# Replacements in a nanobody modelled against a DRTGG domain protein

The target, a DRTGG domain protein from Bacteria candidate phyla: MNKFTVETVKNLIPCKECYVVEPERCVSSICASDLMSEVLIIAQKDGIIVTNLLNIQTIRTAEMVEASAIVFVRGKKPTKEMVELAKKSGISIYVTDKGMFETCGMLYEKGLSMLI

The starting nanobody binder, numbered sequentially along its chain: QVQLQESGGGLVQAGGSLRLSCAASGSTSSITAMGWYRQAPGKEREQVAGIRVNGRTFYADSVKGRFTISRDNDTVYLQMNSLKPEDTAVYYCAALAPSPEDPAALDLYWGQGTQVTVSS

Predicted structure:
Amino acid sequence: MNKFTVETVKNLIPCKECYVVEPERCVSSICASDLMSEVLIIAQKDGIIVTNLLNIQTIRTAEMVEASAIVFVRGKKPTKEMVELAKKSGISIYVTDKGMFETCGMLYEKGLSMLI
Amino acid sequence: QVQLQESGGGLVQAGGSLRLSCAASGSTSSITAMGWYRQAPGKEREQVAGIRVNGRTFYADSVKGRFTISRDNDTVYLQMNSLKPEDTAVYYCAALAPSPEDPAALDLYWGQGTQVTVSS
Repeated sequence: MNKFTVETVKNLIPCKECYVVEPERCVSSICASDLMSEVLIIAQKDGIIVTNLLNIQTIRTAEMVEASAIVFVRGKKPTKEMVELAKKSGISIYVTDKGMFETCGMLYEKGLSMLI
Repeated sequence: QVQLQESGGGLVQAGGSLRLSCAASGSTSSITAMGWYRQAPGKEREQVAGIRVNGRTFYADSVKGRFTISRDNDTVYLQMNSLKPEDTAVYYCAALAPSPEDPAALDLYWGQGTQVTVSS
């Protein structure tokens, strides 16, 4: 049982922690998408969502799929309102300056080896 | 455009049950999730339960085992059992659908709300 956790994100990609809750919470999957209707269908419980889509409904989507964390790419920073909603929902937020392709590449190479 | 109409709220004794209904109308074929939020006096609105178009459900910890969400076409239901005074709130139906302006994003639609009051 290899342990990929919320805290693992900061060890795999260069990022900033906007809000971290339950850093030892297990991560079971990674869902990278800018289409939130797709995230609602595909994302698994206790997963990480990687996205460019910076709006409040991304947080609500993450809550509904019971995601553990969100990674916003290209240095996009959530608003105070988004952070407050994530706090209430128990969802961690990371921001990376890397683009989607590079972020997914780093997480795929290191993160998936920890899951598989 | 999606319009949501709630019904089924009211006054109930602690330990009792209520069933809320929410009928969606308008451009409903694009709805990808529906759910229920609640807002108690002096508190922020919180998600209570949700159901996605694929049938998967979500429940807040405070209601797990007591509340059940279900969907029949464009109508969503919330069965609320073993009600407690702390469940007293205005309950809002909500729907998520792709935004016409940016289909990658979702728009959130709200109903007008229905009062649920649980007396001790």

All structures and changes in binding described here were predicted by computation, and none was measured.

## Round 1: A105->H

Binder A105, in CDR3, rested against target L53. From the prediction, it seemed that A105->H left affinity for the target lower, so the starting design remained the baseline. The variant could not be placed reliably on the target, which left its contacts unknown. A polar ring may have been hard to fit where only a methyl group had met the leucine.

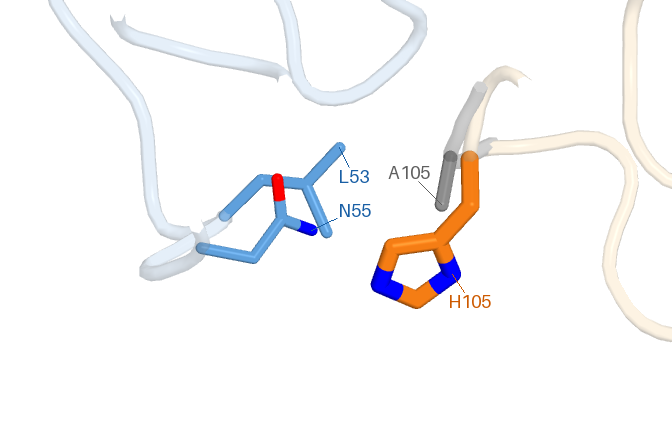
A105->H beside target L53 and N55, with the old side chain in gray, the new one in orange and target residues in blue. Here and below, any dashes link polar atoms that lie close in one sampled model; only those that persist from model to model count as bonds in the text.

## Round 2: T32->R and A104->S

Binder T32, in CDR1, lay against target S37, while A104, in CDR3, touched target L35 and shared a backbone-to-backbone hydrogen bond with target M36. For the variant with T32->R and A104->S, the interface was predicted to bind far worse, and the pair was dropped. No dependable complex emerged. Either a long, charged arginine or a hydroxyl near the target leucine could have been costly, but their effects could not be separated.

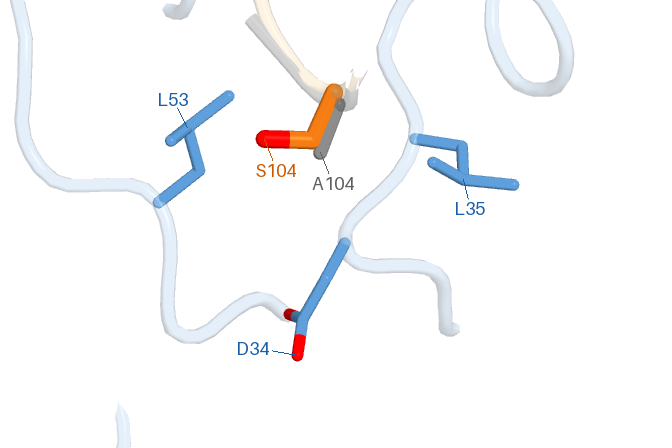
A104->S with target D34, L35 and L53.

## Round 3: L96->V

Binder L96, in CDR3, only grazed target L40, Q57 and M64. Variant L96->V gave a large predicted loss of affinity and was set aside. Its binding position was uncertain. Valine is shorter than leucine and branches closer to the backbone, so it may have fallen short of a largely hydrophobic patch that leucine had only just reached.

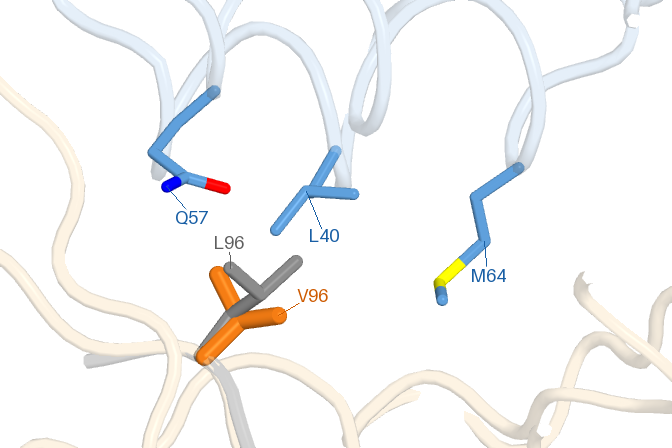
L96->V laid onto the baseline pose, with target L40, Q57 and M64.

## Round 4: L106->R and L108->P

In the binder's CDR3, L106 packed against target M36 and S37, and L108 against target Q57 and R60. Our model suggested that L106->R with L108->P severely hindered recognition of the target, so both leucines stayed. There was no trustworthy structure to inspect. Arginine would have brought charge to a nonpolar contact, and proline could have distorted the loop, but neither was tested alone.

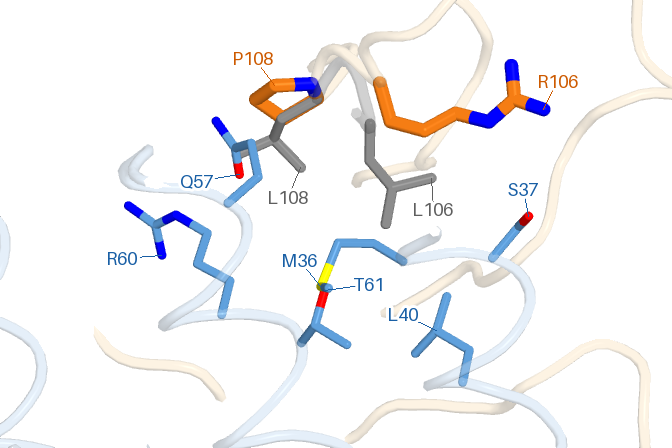
L106->R and L108->P overlaid on the baseline pose, with target M36, S37, L40, Q57, R60 and T61.

## Round 5: L106->H

Binder L106, the neighbor of target M36 and S37, was next replaced by itself. Introduced into the binder, L106->H gave a computed affinity that was badly compromised, and the baseline stood. The new contacts could not be established. Histidine is flatter and more polar than leucine, and probably matched the surface beside the target methionine less well.

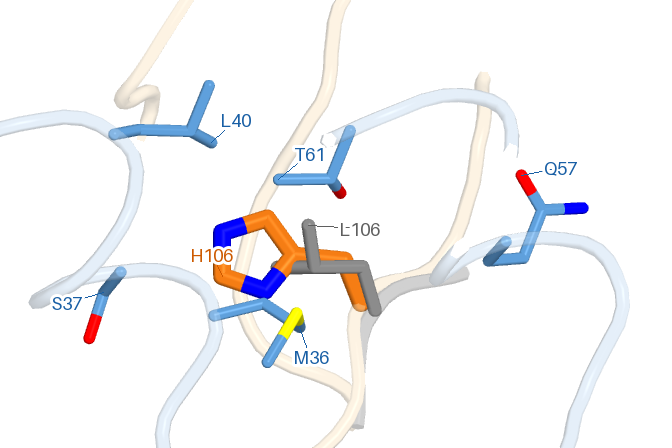
L106->H among target M36, S37, L40, Q57 and T61.

## Round 6: A33->M

The methyl group of binder A33, in CDR1, sat against target L40 and M64. Once A33->M was in the sequence, affinity was expected to be much lower, and alanine was retained. The model found no convincing arrangement for the complex. Methionine is chemically suited to these hydrophobic partners, so the likelier problem was a lack of room for its longer side chain.

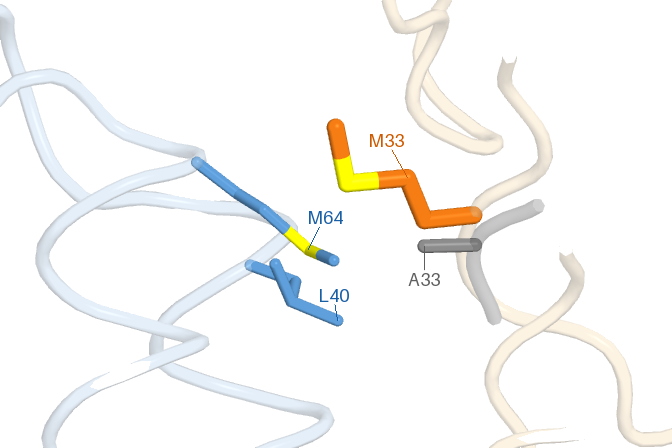
A33->M beside target L40 and M64.

## Round 7: L106->F and L108->F

Phenylalanine replaced both binder L106, which touched target M36 and S37, and binder L108, which touched target Q57 and R60. It appeared from the model that the pair left affinity far lower, and it was not kept. No reliable pose was obtained. Both positions had stayed hydrophobic, which suggested that size or shape also mattered for at least one of them.

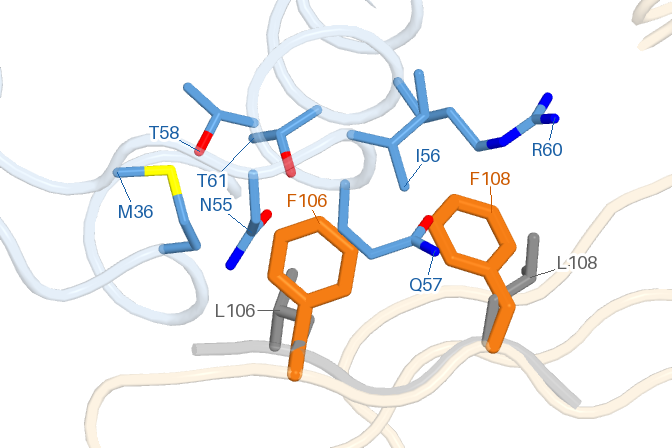
L106->F and L108->F superimposed on the baseline pose, with target residues including M36, Q57, R60 and T61.

## Round 8: A105->Y

This round returned to binder A105 and its contact with target L53. The A105->Y variant was predicted to bind the target worse, leaving the baseline unchanged. The tyrosine's contacts could not be assigned with confidence. As with histidine, a ring may have demanded more space than this part of CDR3 had against the target.

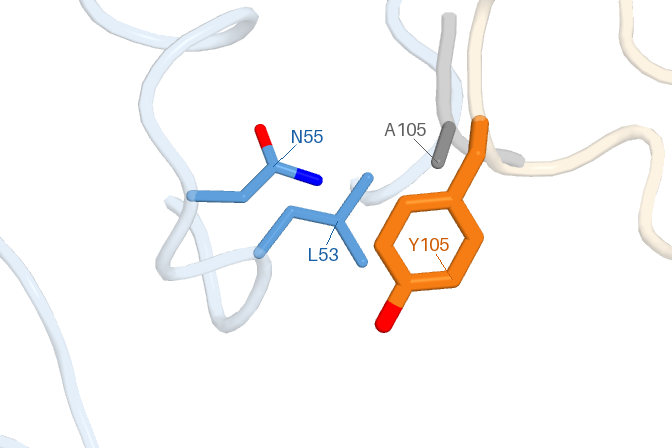
A105->Y near target L53 and N55.

## Round 9: R52->D

Binder R52, in CDR2, hydrogen-bonded to the backbone of target L40 and lay along target L40, M64 and V65. For variant R52->D, the prediction was a steep loss of affinity, so arginine stayed. The complex was too uncertain to interpret. Aspartate presumably failed at both of arginine's jobs, since its short, negative side chain can neither donate a hydrogen bond to a backbone carbonyl nor cover much hydrophobic surface.

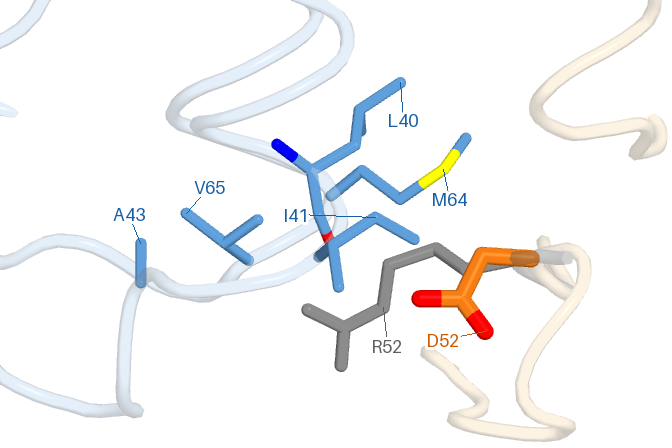
R52->D laid onto the baseline pose, with target L40, I41, A43, M64 and V65.

## Round 10: T32->N and D102->G

Binder T32 contacted target S37, and binder D102, in CDR3, just brushed target L53. The model indicated that T32->N with D102->G greatly hindered recognition, and neither was carried forward. The variant had no well-defined placement. Asparagine lacks threonine's methyl group, and glycine may have loosened CDR3, but the loss could have come from either replacement or both.

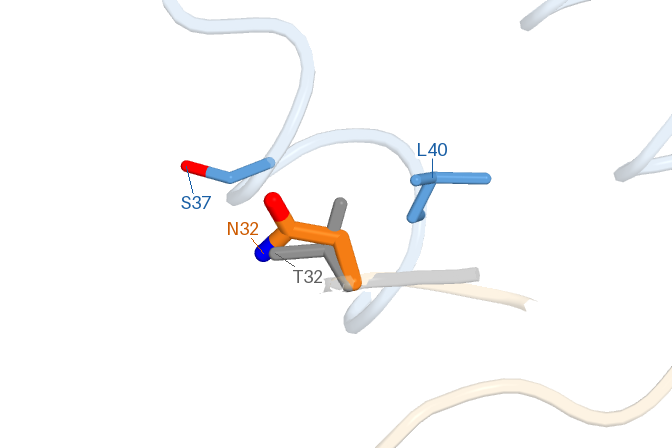
T32->N with target S37 and L40.

## Round 11: A105->M

Binder A105, next to target L53, was now given a flexible hydrophobic side chain. Placed in the binder, A105->M gave a predicted affinity that was severely reduced, and the baseline held. No credible pose resulted. Three larger residues had all fared worse than alanine, which pointed to limited space, although size alone did not explain why methionine cost more than either ring.

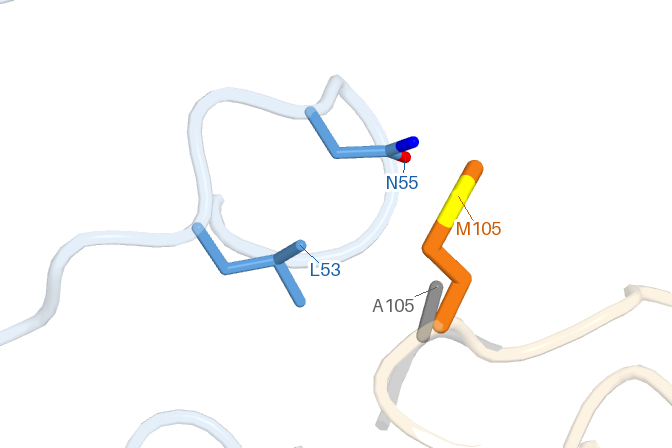
A105->M beside target L53 and N55.

## Round 12: P98->R

Binder P98, in CDR3, made only glancing contact with target S37. With P98->R in the sequence, computed affinity was far lower, so proline remained. The variant's contacts were unresolved, and losing so faint a contact hardly explained the result. Proline restricts the backbone and may have held the loop in the shape its other residues needed.

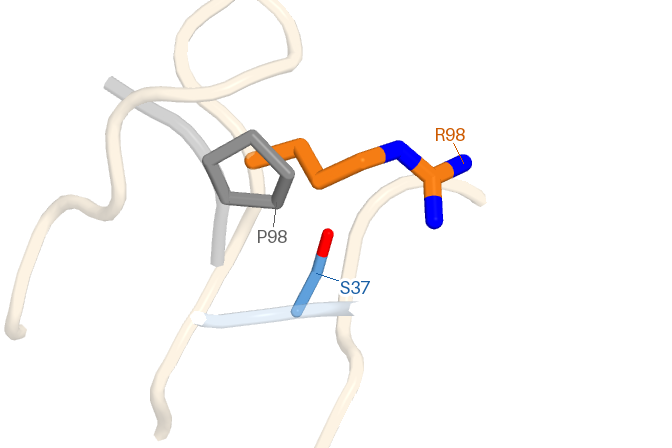
P98->R overlaid on the baseline pose, with target S37.

## Round 13: L96->K

Binder L96 lay just within reach of target L40, Q57 and M64. It seemed from the computation that L96->K left affinity much lower, and it was discarded. The model could not settle on a bound arrangement. Lysine had the length that valine lacked, but bringing its charge against the target's leucine and methionine would probably have meant shedding water with little in return.

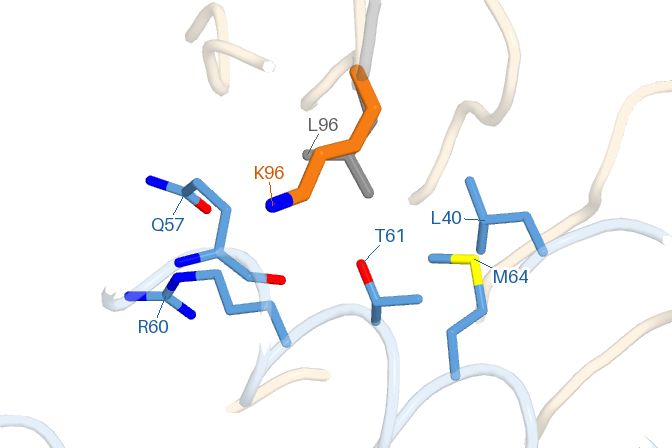
L96->K superimposed on the baseline pose, with target L40, Q57, R60, T61 and M64.

## Round 14: L106->W

The largest side chain was tried at binder L106, against target M36 and S37. For the L106->W variant, the modelled interface bound far worse, and the starting design was still the baseline. The tryptophan could not be located with confidence. Together with the histidine result, this suggested a site fitted to leucine's compact, branched shape and poorly suited to rigid rings.

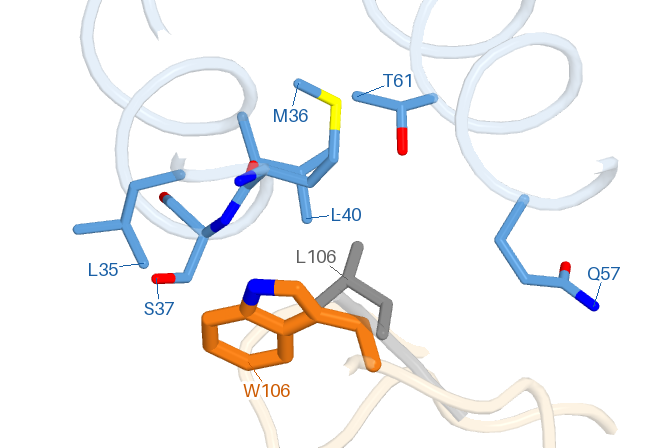
L106->W laid onto the baseline pose, with target L35, M36, S37, L40, Q57 and T61.

## Round 15: T32->Y and F58->K

Binder T32 touched target S37, and binder F58, in CDR2, lay against target M64 and E66. The variant with T32->Y and F58->K gave a predicted gain in affinity and became the baseline.

Binder Y32 kept the contact with target S37 and extended over L40 and I41. Binder K58 still lay against target M64 and E66, and added a hydrogen bond to the backbone of target E63. Elsewhere, binder Y37 gained a hydrogen bond to target E63, and binder L96 settled against target L40. Packing was lost between binder V53 and target I41, and between binder L108 and target Q57.

Tyrosine plausibly covered more hydrophobic surface, while lysine brought a positive charge near the target's glutamates. Because they arrived together, neither could be credited alone.

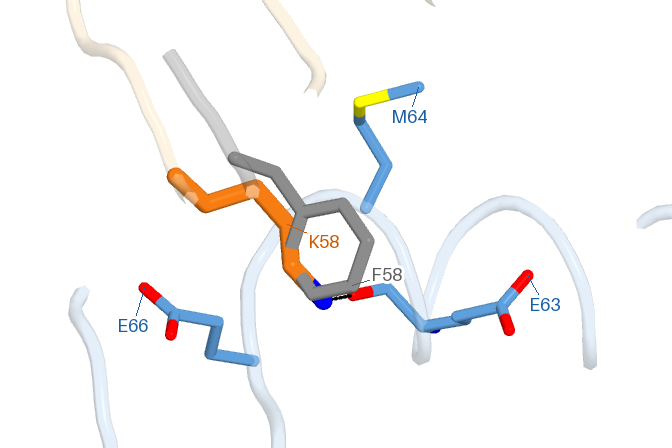
F58->K with target E63, M64 and E66.

## Round 16: V53->I

In the new baseline, binder V53, in CDR2, only skimmed target I41. Our model suggested that V53->I enhanced recognition of the target, and it joined Y32 and K58 in the baseline. Isoleucine also touched target I41 only lightly, so the contacts did not explain the gain. Its extra carbon may have shielded a little more nonpolar surface.

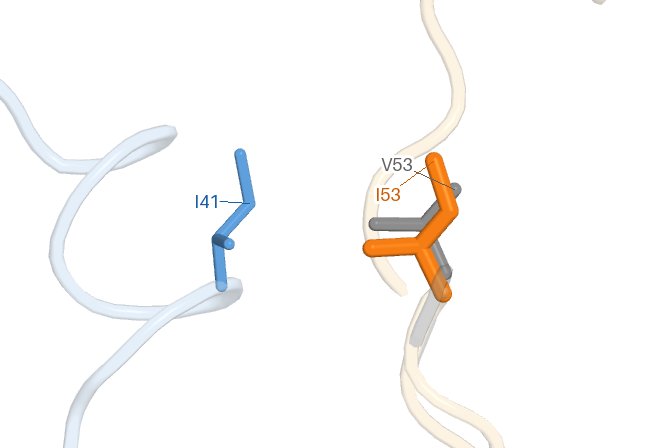
V53->I beside target I41.

## Round 17: L96->F

By now binder L96 rested against target L40. Introduced into the binder, L96->F gave an improved predicted affinity and was carried forward. The ring kept target L40 and also reached R60 and M64, although the hydrogen bonds from binder Y37 to target E63 and from binder R56 to the backbone of target A43 disappeared. The broader packing apparently outweighed those losses. A preference for a large, nonpolar side chain would also account for the results with valine and lysine, though those were tried on the starting design.

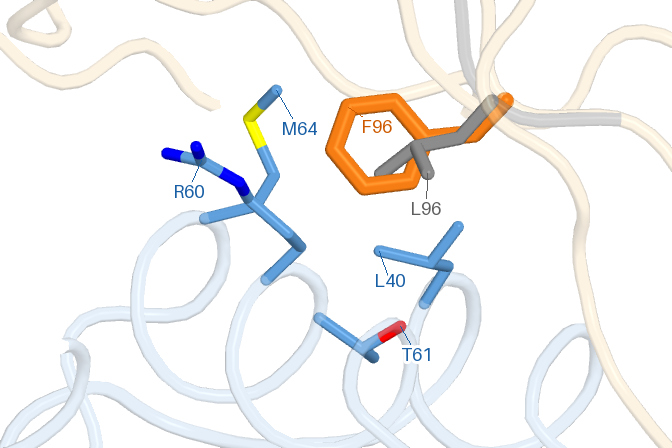
L96->F among target L40, R60, T61 and M64.

## Round 18: R56->H

Binder R56, in CDR2, had only marginal contact with target A43 and Q44 at this stage. Once R56->H was in the sequence, affinity was expected to be about the same, and the baseline kept arginine. Histidine made no persistent contact with the target, which implied that this position had been contributing little.

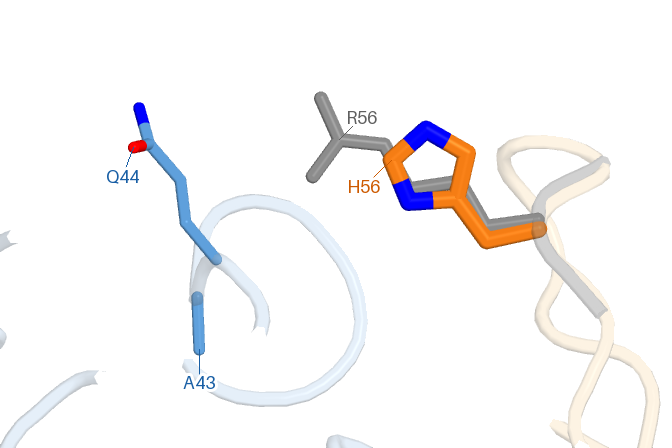
R56->H with target A43 and Q44.

## Round 19: D102->I and A104->G

In the binder's CDR3, D102 grazed target L53, and A104 shared a backbone hydrogen bond with target M36. From the prediction, it seemed that D102->I with A104->G left affinity higher, and both entered the baseline.

Binder I102 still only brushed target L53, and binder G104 preserved the hydrogen bond. In the framework, binder E44 stopped packing against target K88 but kept a salt bridge to it. These contacts did not account for the gain. Isoleucine may have been a better neighbor for leucine than a charged aspartate, or glycine may have eased the loop's fit, but neither was tested separately.

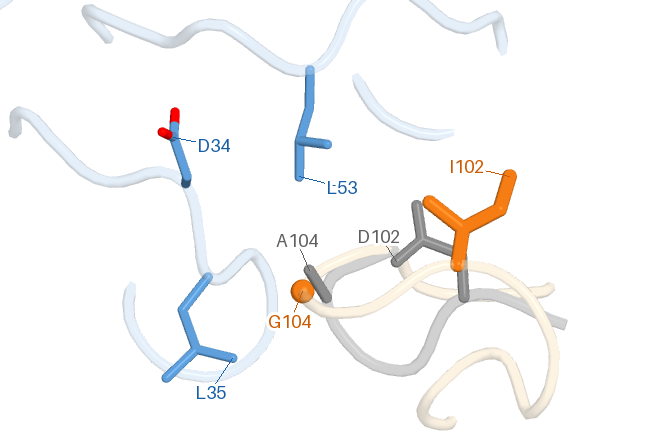
A104->G and D102->I with target D34, L35 and L53.

## The final design

The best design came from round 19 and carried T32->Y, V53->I, F58->K, L96->F, D102->I and A104->G. It was predicted to bind far better than the starting nanobody, and its interface was modelled with confidence.

Final sequence: QVQLQESGGGLVQAGGSLRLSCAASGSTSSIYAMGWYRQAPGKEREQVAGIRINGRTKYADSVKGRFTISRDNDTVYLQMNSLKPEDTAVYYCAAFAPSPEIPGALDLYWGQGTQVTVSS

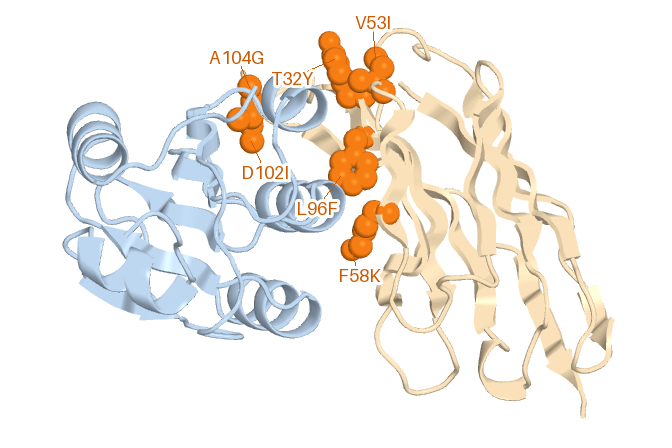
The whole final complex, with the target in pale blue, the binder in pale orange and side chains that differ from the start as orange spheres.

## What the predictions favored against this target

The predictions favored a binder that covered the hydrophobic surface around target M36, L40, I41 and M64 with side chains of suitable size. On the binder, this meant a small alanine at 33, a large nonpolar phenylalanine at 96 and a branched leucine at 106, with alanine preferred at 105. Binder Y32 extended the coverage, and binder L108 lay against target Q57 and R60, though both positions were changed only in pairs.

Polar contacts surrounded this core, often using the target's backbone. Binder R52 hydrogen-bonded to the backbone of target L40 and A43, binder N54 to that of I41, binder K58 to that of E63, and binder G104 to that of M36. Long, positive hydrogen-bond donors appeared to suit 52 and 58. Binder R56 bonded to target Q44 in the final model but had earlier seemed dispensable. In the framework, binder E44 paired with target K88 and binder Q47 touched target E63; like N54, they were never varied.

The favored replacements were Y32 together with K58, I102 together with G104, and I53 and F96 individually. The predictions argued against enlarging binder 33 or 105, shortening or charging 96, placing rings at 106, putting aspartate at 52, or exchanging P98 for arginine. Added hydrophobic bulk was favored only where there seemed to be room for it.